# Mutating a minibinder against a DUF4123 domain-containing protein

The target is a DUF4123 domain-containing protein from Burkholderiaceae.

Target sequence: MSNLPGPQWSKRDTPDPRQPDKLTVFVQGAPDALLAPLPDFGGCLHWVSRRPRQPADAQFVIVERQINATTAQRLRSLRHPDRLVLTLLVDGLPYAATGCGPIVPTTAEALPRTLQLLASVLFAPVLGDGPMPLNWRDVQTVANRDAIGLPLDLDTSSEAGMSDELLMQLARFHGRTRIEPEALLASIYLPRGLPSLVSCSQQLRRLGAVTGHHCETRFALLVPESGRFTRLLALFPPGGALPEPFTPRK

Starting binder sequence: MKFFHDLPINKSEKQAKKIISALTELLEDVQRSKSKSEFDKDLIRFLKSVIKEIKKQLKERRK

Folding the sequences together gives this model.
Amino acid sequence: MSNLPGPQWSKRDTPDPRQPDKLTVFVQGAPDALLAPLPDFGGCLHWVSRRPRQPADAQFVIVERQINATTAQRLRSLRHPDRLVLTLLVDGLPYAATGCGPIVPTTAEALPRTLQLLASVLFAPVLGDGPMPLNWRDVQTVANRDAIGLPLDLDTSSEAGMSDELLMQLARFHGRTRIEPEALLASIYLPRGLPSLVSCSQQLRRLGAVTGHHCETRFALLVPESGRFTRLLALFPPGGALPEPFTPRK
Amino acid sequence: MKFFHDLPINKSEKQAKKIISALTELLEDVQRSKSKSEFDKDLIRFLKSVIKEIKKQLKERRK
């Protein structure tokens, strides 16, 4: 298995501000123990629990139970076109919090898994390696919007697996809200030694079939340590908020 | 589905050539389908655009 460090390719050329060598994520409200097991991509992704002196590239704000008016005002004031500010709403309902940026509902039990999944969708495309990486600006353009984010972890080891699992997870969300995603960020992990990428085109076709024609999509093709899977962040307009916190894959 | 990518890709010449090779292989696979949906047409258009732009960037960096 090839473990190509992400930052080496960036360091050899003139730095592009839209494709940084390293990323820092400030997780506001997190203890150090929550961050310690998260992936660091060979030292290129820095998770910090305290506000860094230089503004972080991404800021995750942990909010428990409710985004009240004061919290919403603070979230709106944190938004920036060049920095991803994402709210992790723990054990709460993401009622329409207009202007607050992306809100990812989760539970206290699922929060560590939610962070792992978000790393694999938001940061692995930029810092990892594979046939098709993304720039940090790609991630920002998709994720930095007023939306309810639904992270999905799909087992694509069988031909039918991806479609069935995706439909089940979207049906849970869609059946409650009747809202289609407006944007999608996908990390497609292909097994090492896949010579023709035939499986990739089939997976992309299946993804397109369930997300619709108007969904703005950016995707990365990455090489996993093992297996074959797809991880997504589906972004929905906030008007159809989920009544209960999302529980990631069981 | 509408495909997007923010270009340019800041990669070493060696890495960029590997990306072109992989994307070209994917493009050829999608093009082998005899019945092309609107999704397939969108994906083909996208892949061609990305490959072309990366090749252009490689030429410019050599000068």
């Amino acid at each position: 298995m090839s473990n190509l460090p992400g930052p080496q390719w960036s360091k050899r050329d003139t730095p592009d501000p839209r494709q940084p060598d390293k990323l820092t994520v400030f997780v506001q409200g997190a203890p150090d123990a929550l961050l310690a097991p998260l992936p660091d991509f060979g030292g290129c992704l820095h998770w910090v629990s305290r506000r860094p002196r230089q503004p972080a590239d991404a800021q995750f704000v942990i909010v428990e139970r409710q985004i009240n008016a004061t919290t919403a005002q603070r979230l709106r004031s944190l938004r920036h076109p060049d920095r991803l500010v994402l709210t992790l709403l723990v054990d709460g309902l993401p009622y329409a919090a207009t202007g607050c940026g992306p809100i990812v509902p989760t539970t206290a039990e699922a929060l560590p898994r939610t962070l792992q999944l978000l790393a694999s969708v938001l940061f692995a495309p930029v810092l990892g390696d594979g046939p098709m990486p993304l720039n940090w600006r790609d991630v920002q353009t998709v994720a930095n919007r007023d939306a309810i984010g639904l992270p999905l972890d799909l087992d694509t080891s069988s031909e039918a697996g991806m479609s069935d699992e995706l439909l089940m997870q979207l049906a849970r969300f869609h059946g409650r809200t009747r809202i289609e995603p407006e944007a999608l960020l996908a990390s497609i992990y292909l097994p090492r030694g896949l010579p023709s990428l035939v499986s990739c085109s089939q997976q992309l076709r299946r993804l397109g079939a369930v997300t619709g024609h108007h969904c703005e999509t950016r995707f990365a093709l990455l090489v996993p340590e093992s297996g074959r899977f797809t991880r997504l962040l589906a972004l929905f307009p906030p008007g159809g908020a989920l009544p209960e916190p999302f529980t990631p894959r069981k | 589905m509408k495909f997007f990518h923010d270009l340019p890709i800041n990669k070493s010449e060696k890495q960029a050539k590997k990306i072109i090779s992989a994307l070209t292989e994917l493009l050829e696979d999608v093009q082998r389908s005899k019945s092309k949906s609107e999704f397939d047409k969108d994906l083909i258009r996208f892949l061609k655009s990305v490959i072309k732009e990366i090749k252009k960037q490689l030429k410019e960096r050599r000068k």

All structures and outcomes here are computed predictions, and no binding was measured.

## Trial 1: E25D/D40A

E25D/D40A greatly decreased predicted affinity relative to the starting design, the first incumbent. Binder E25 had no steady target contact, whereas D40, in the second helix, formed a salt bridge with target R205. Removing that charge pair is a plausible cause, but the mutations came together, and the variant had no reliable pose to inspect. It was discarded.

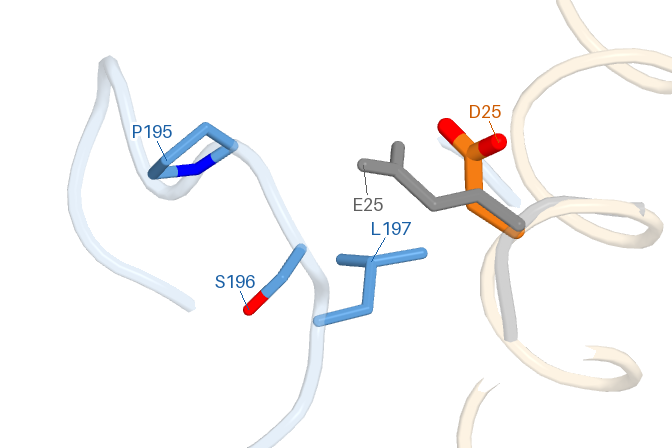
E25D laid onto the earlier pose, with the old side chain gray, the new one orange and target P195, S196 and L197 blue. The close-ups each come from a single predicted structure, whose polar contacts are dashed; the discussion ignores those that don't recur across predictions.

## Trial 2: D29E

With D29E, predicted affinity stayed about level. In the binder's first helix, D29 had touched target V198 and hydrogen-bonded to S201. The longer glutamate kept only the V198 contact as the pose shifted, suggesting that the hydrogen bond was dispensable. The incumbent stayed.

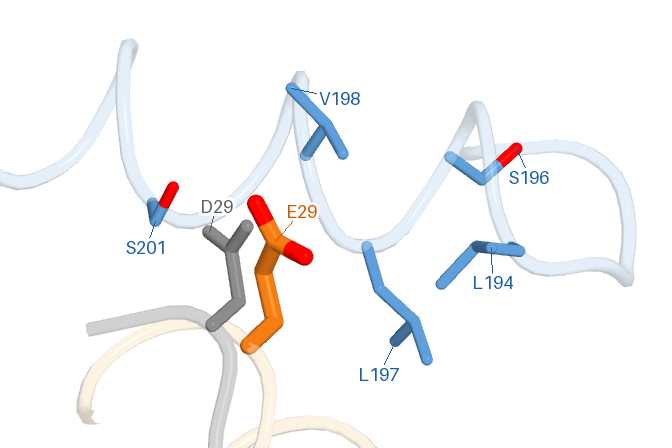
D29E with target L197, V198 and S201.

## Trial 3: F4Y/D6S

Predicted affinity increased with F4Y/D6S. On the binder's strand, tyrosine preserved phenylalanine's packing against target E216 and R218 and its backbone pairing with T217. In the following loop, serine gave up aspartate's salt bridge to target R137 but added side-chain hydrogen bonds to N135 and D138, and the pose shifted. A neutral hydroxyl may suit the acidic D138 better than another carboxylate, though this trial could not separate the mutations. The variant became the incumbent.

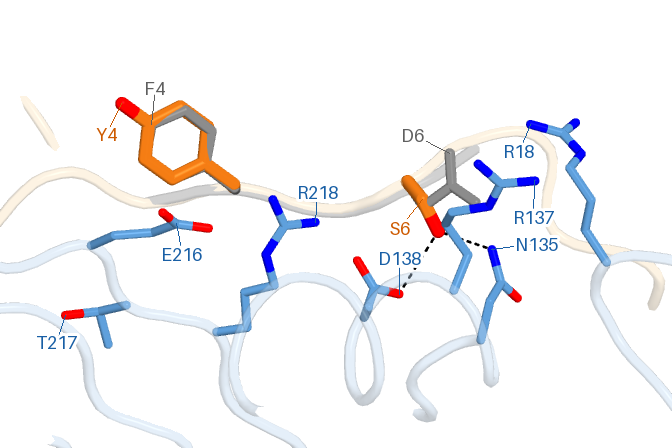
F4Y/D6S with target N135, R137, D138, E216, T217 and R218.

## Trial 4: H5Y

H5Y decreased predicted affinity. Binder H5, just past the strand, had hydrogen-bonded to the backbone of target P133 and rested against L134 and D138. Tyrosine kept that bond and lay against M132, P133 and L134, but the pose moved. Binder P8 lost its backbone hydrogen bond to target N135, and binder F46 left target M132. The larger ring may have displaced its neighbours, and histidine was retained.

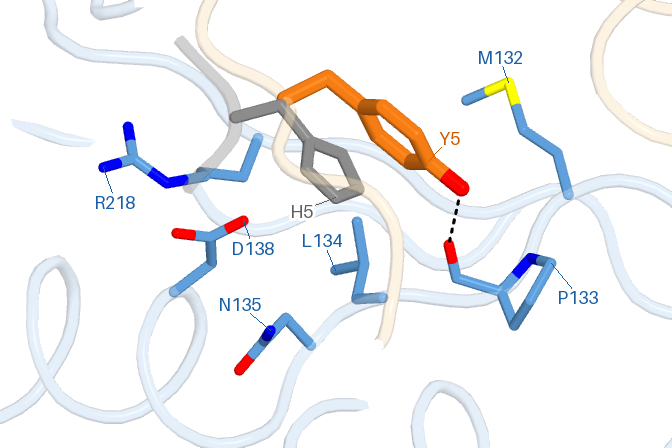
H5Y with target M132, P133, L134 and D138.

## Trial 5: F39T

F39T brought an increase in predicted affinity. In the binder's second helix, phenylalanine had leaned on target L204, R205 and G208, while threonine reached only R205 and G208. However, binder D40 now packed against target R205, and binder L43 reached target F219. The smaller side chain probably let the helix settle more snugly. F39T was carried forward.

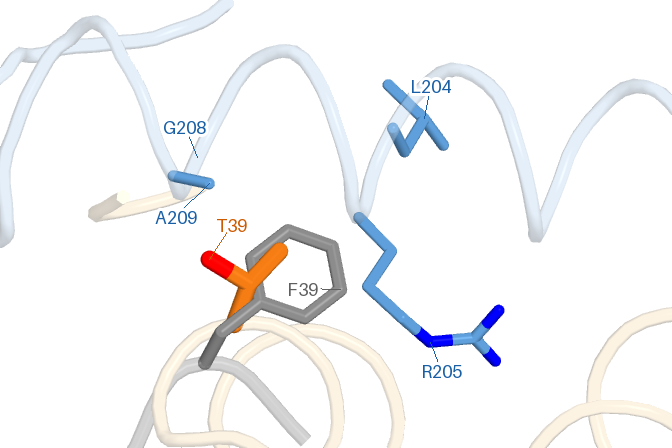
F39T with target L204, R205 and G208.

## Trial 6: K18I/I19T

Predicted affinity rose with K18I/I19T. In the binder's first helix, K18 had lacked a steady partner, and I19 had rested on target P133. Now I18 packed against target P131, and T19 hydrogen-bonded to that proline's backbone. Binder A22 also met P131, while binder K11 traded target P133 for Q19 and a salt bridge with D21. A proline offers both a nonpolar ring and a carbonyl, which may explain why this pair suited it. Both mutations joined the incumbent, their separate contributions unknown.

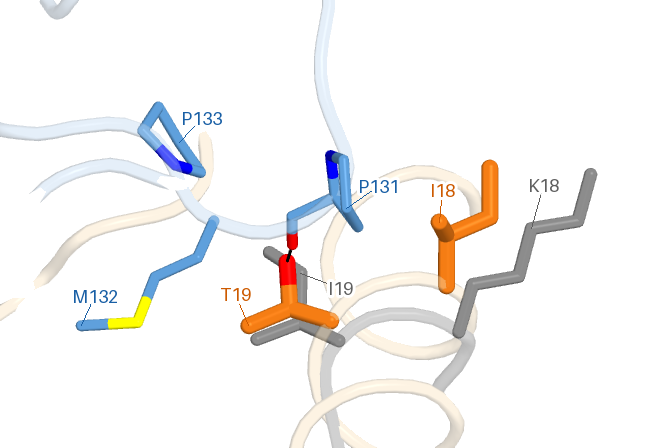
K18I/I19T with target P131, M132 and P133.

## Trial 7: D29H

D29H left predicted affinity essentially unchanged. Histidine reproduced aspartate's contact with target V198 and its hydrogen bond to S201, so a negative charge appeared unnecessary here. Binder K11 lost its salt bridge to target D21 but found the backbone of V126. The incumbent held.

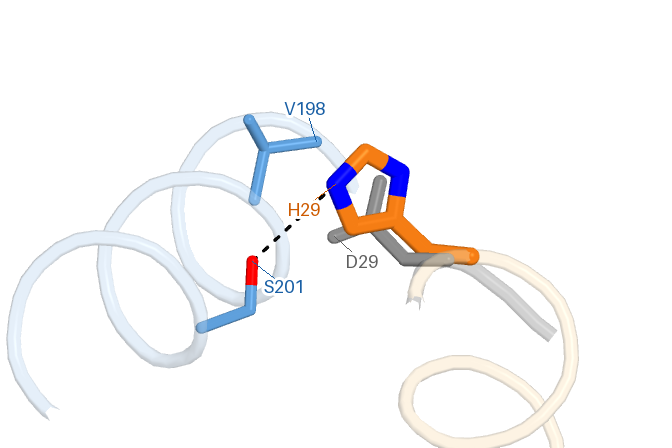
D29H with target V198 and S201.

## Trial 8: K2R/N10I

K2R/N10I made no appreciable difference to predicted affinity. On the binder's strand, arginine kept lysine's hydrogen bonds to target C215 and T217, which ran from backbone to backbone. In the loop, N10 had only grazed target P133, and isoleucine found no steady partner. Although the pose shifted, neither side chain offered anything new, and neither was kept.

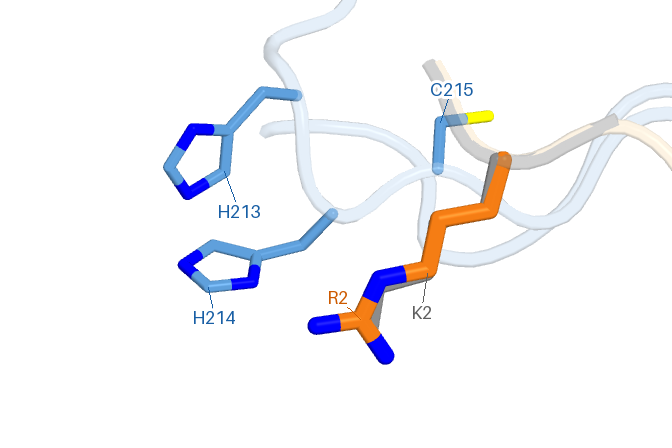
K2R with target H213, H214 and C215.

## Trial 9: T39I/F46D

Predicted affinity decreased sharply with T39I/F46D. Binder position 39 moved from target R205 and G208 to G208 and A209. Further along the second helix, F46 had packed against target M132 and F219, whereas aspartate made no steady contact. The pose shifted, and binder S6 lost its backbone hydrogen bonds to target N135 and D138. Placing a charge beside a hydrophobic patch seems the likelier cause, although T39I may have contributed. Both were dropped.

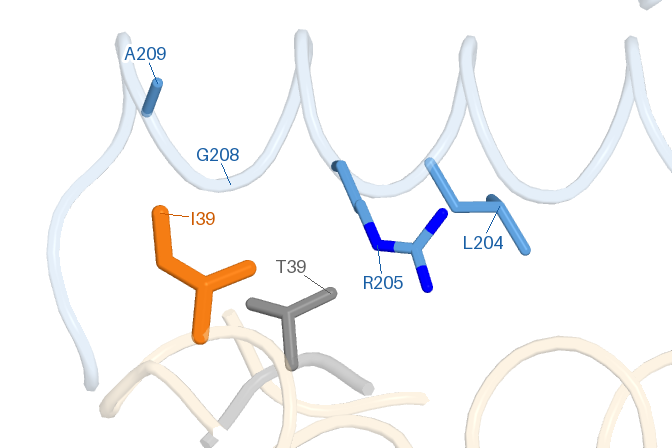
T39I with target R205, G208 and A209.

## Trial 10: L7M/E25L

L7M/E25L yielded about the same predicted affinity as the incumbent. Binder L7 had brushed target N135, and methionine merely brushed N135 and Q19. Binder E25 by now lay against target L194 and L197, as did its replacement. Leucine seems a natural match for those residues, and the contacts did not explain the lack of gain. The pair was not adopted.

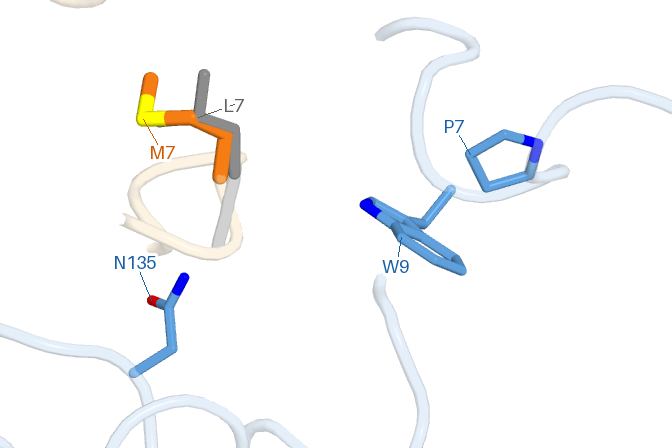
L7M with target P7, W9 and N135.

## Trial 11: Y4F/E53K

Predicted affinity held steady with Y4F/E53K. Restoring phenylalanine preserved the strand's contacts with target E216, T217 and R218. In the binder's second helix, E53 had scarcely reached target P7, and lysine had no steady contact. The tyrosine hydroxyl thus looked dispensable, pointing to D6S as the likelier source of the gain in trial 3. The incumbent remained.

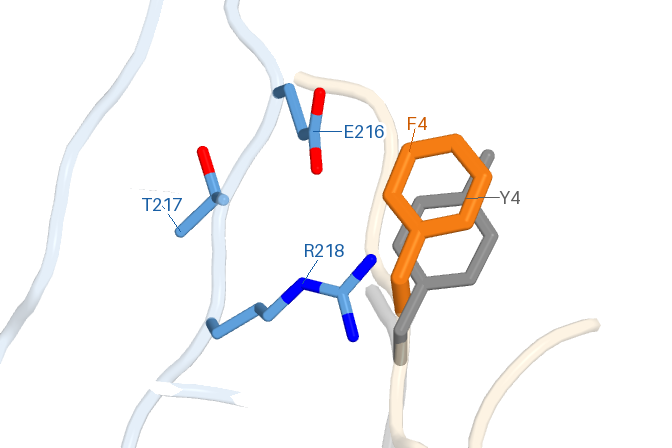
Y4F with target E216, T217 and R218.

## Trial 12: K2S/T39Y

K2S/T39Y lowered predicted affinity. Binder S2 kept the backbone pairing with target T217, lost that with C215, and hydrogen-bonded to the backbone of H213. Binder Y39 added packing and a hydrogen bond to target L204, but binder M1 lost its hold on target L207, G208 and T217. A bulky ring may have crowded M1 out, consistent with trial 5, though the altered strand could also be responsible. The variant was set aside.

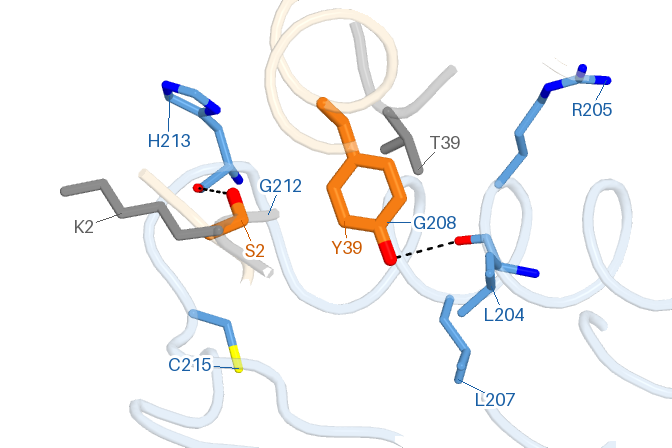
K2S/T39Y with target L204, R205, G208, H213 and C215.

## Trial 13: K11M

K11M had little effect on predicted affinity. Lysine, in the binder's loop, had touched target Q19 and formed a salt bridge with D21, while methionine rested on P133 instead. That bridge had also vanished in other variants without a penalty, so it probably contributed little. Lysine stayed.

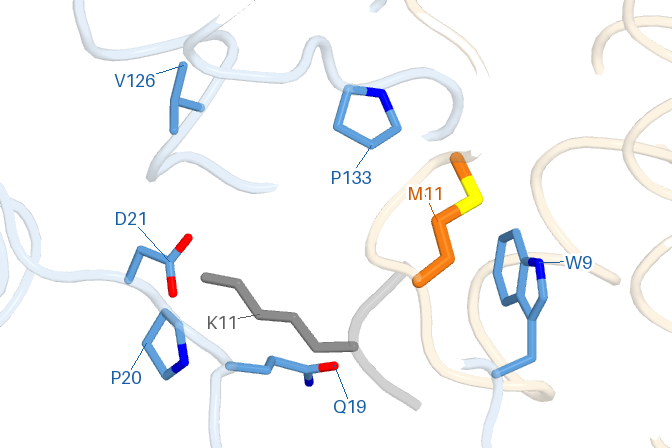
K11M with target Q19, D21 and P133.

## Trial 14: Y4S

With Y4S, predicted affinity was roughly unchanged. Serine gave up the ring's packing against target E216 and R218, hydrogen-bonded to R218, and preserved the backbone pairing with T217. That pairing, shared by phenylalanine, tyrosine and serine, probably mattered more than the side chain. The incumbent was kept.

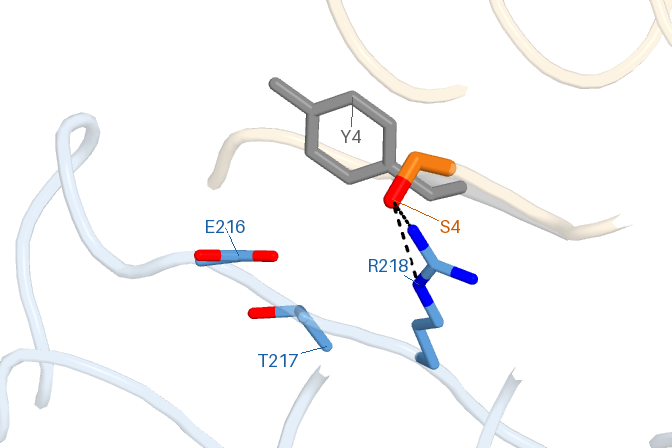
Y4S with target E216, T217 and R218.

## Trial 15: P8K

P8K neither increased nor decreased predicted affinity appreciably. Lysine kept proline's backbone hydrogen bond to target N135. As the pose shifted, binder S6 exchanged its backbone bond to N135 for a side-chain one, and binder N10 also bonded to N135. The loop's gains and losses may have balanced, and the mutation was not kept.

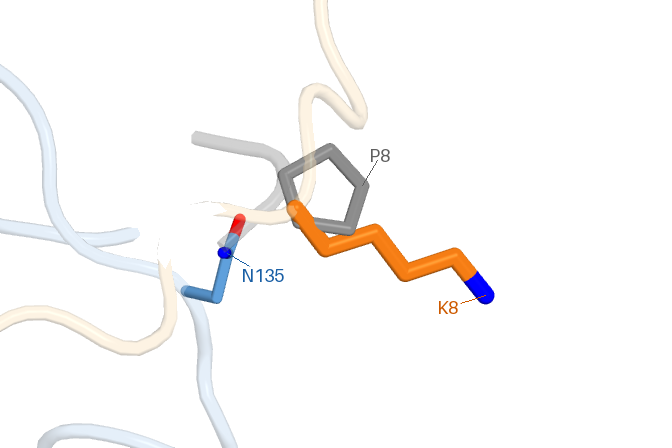
P8K with target N135, the old binder laid onto the new pose.

## The final design

The best design was the incumbent from trial 6, carrying F4Y/D6S/K18I/I19T/F39T. Its predicted affinity was far higher than the starting design's, and its interface was modelled with confidence.

Final binder sequence: MKFYHSLPINKSEKQAKITISALTELLEDVQRSKSKSETDKDLIRFLKSVIKEIKKQLKERRK

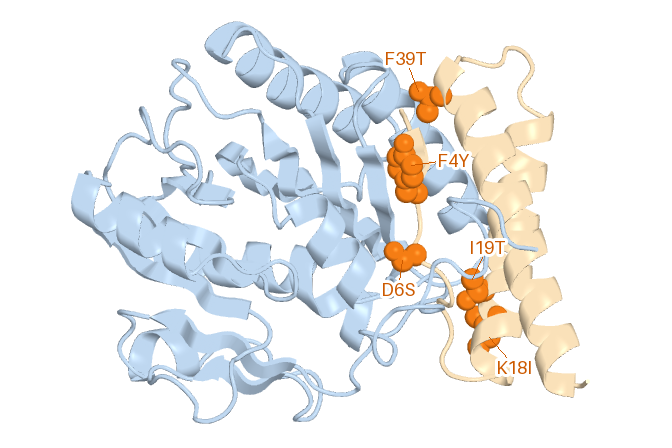
The final complex, with the target pale blue, the binder pale orange and the mutated side chains as orange spheres.

## What this target wants from a binder

The predictions favor a strand whose positions 2 and 4 pair with the backbone of target C215 and T217, with M1 packed against target L207 and G208. Position 4 tolerates either an aromatic ring or serine. In the following loop, they favor histidine over tyrosine at 5 and, probably, a small neutral hydrogen-bonding residue at 6, beside target N135 and D138.

On the first helix, a nonpolar side chain at 18 and threonine at 19 are favored together against target P131. On the second, the predictions favor compact threonine at 39, which appears to let D40 meet target R205 and L43 reach target F219. The modelled hydrophobic contacts also involve binder F3, L23, L26 and F46, around target M132, C200 and F219, although the first three were never varied.

The predictions argue against bulky rings at 5 and 39 and, on the evidence of paired mutations, against removing the acid at 40 or placing one at 46. The substitutions tried at binder positions 7, 8, 10, 11, 29 and 53 offered no predicted gain.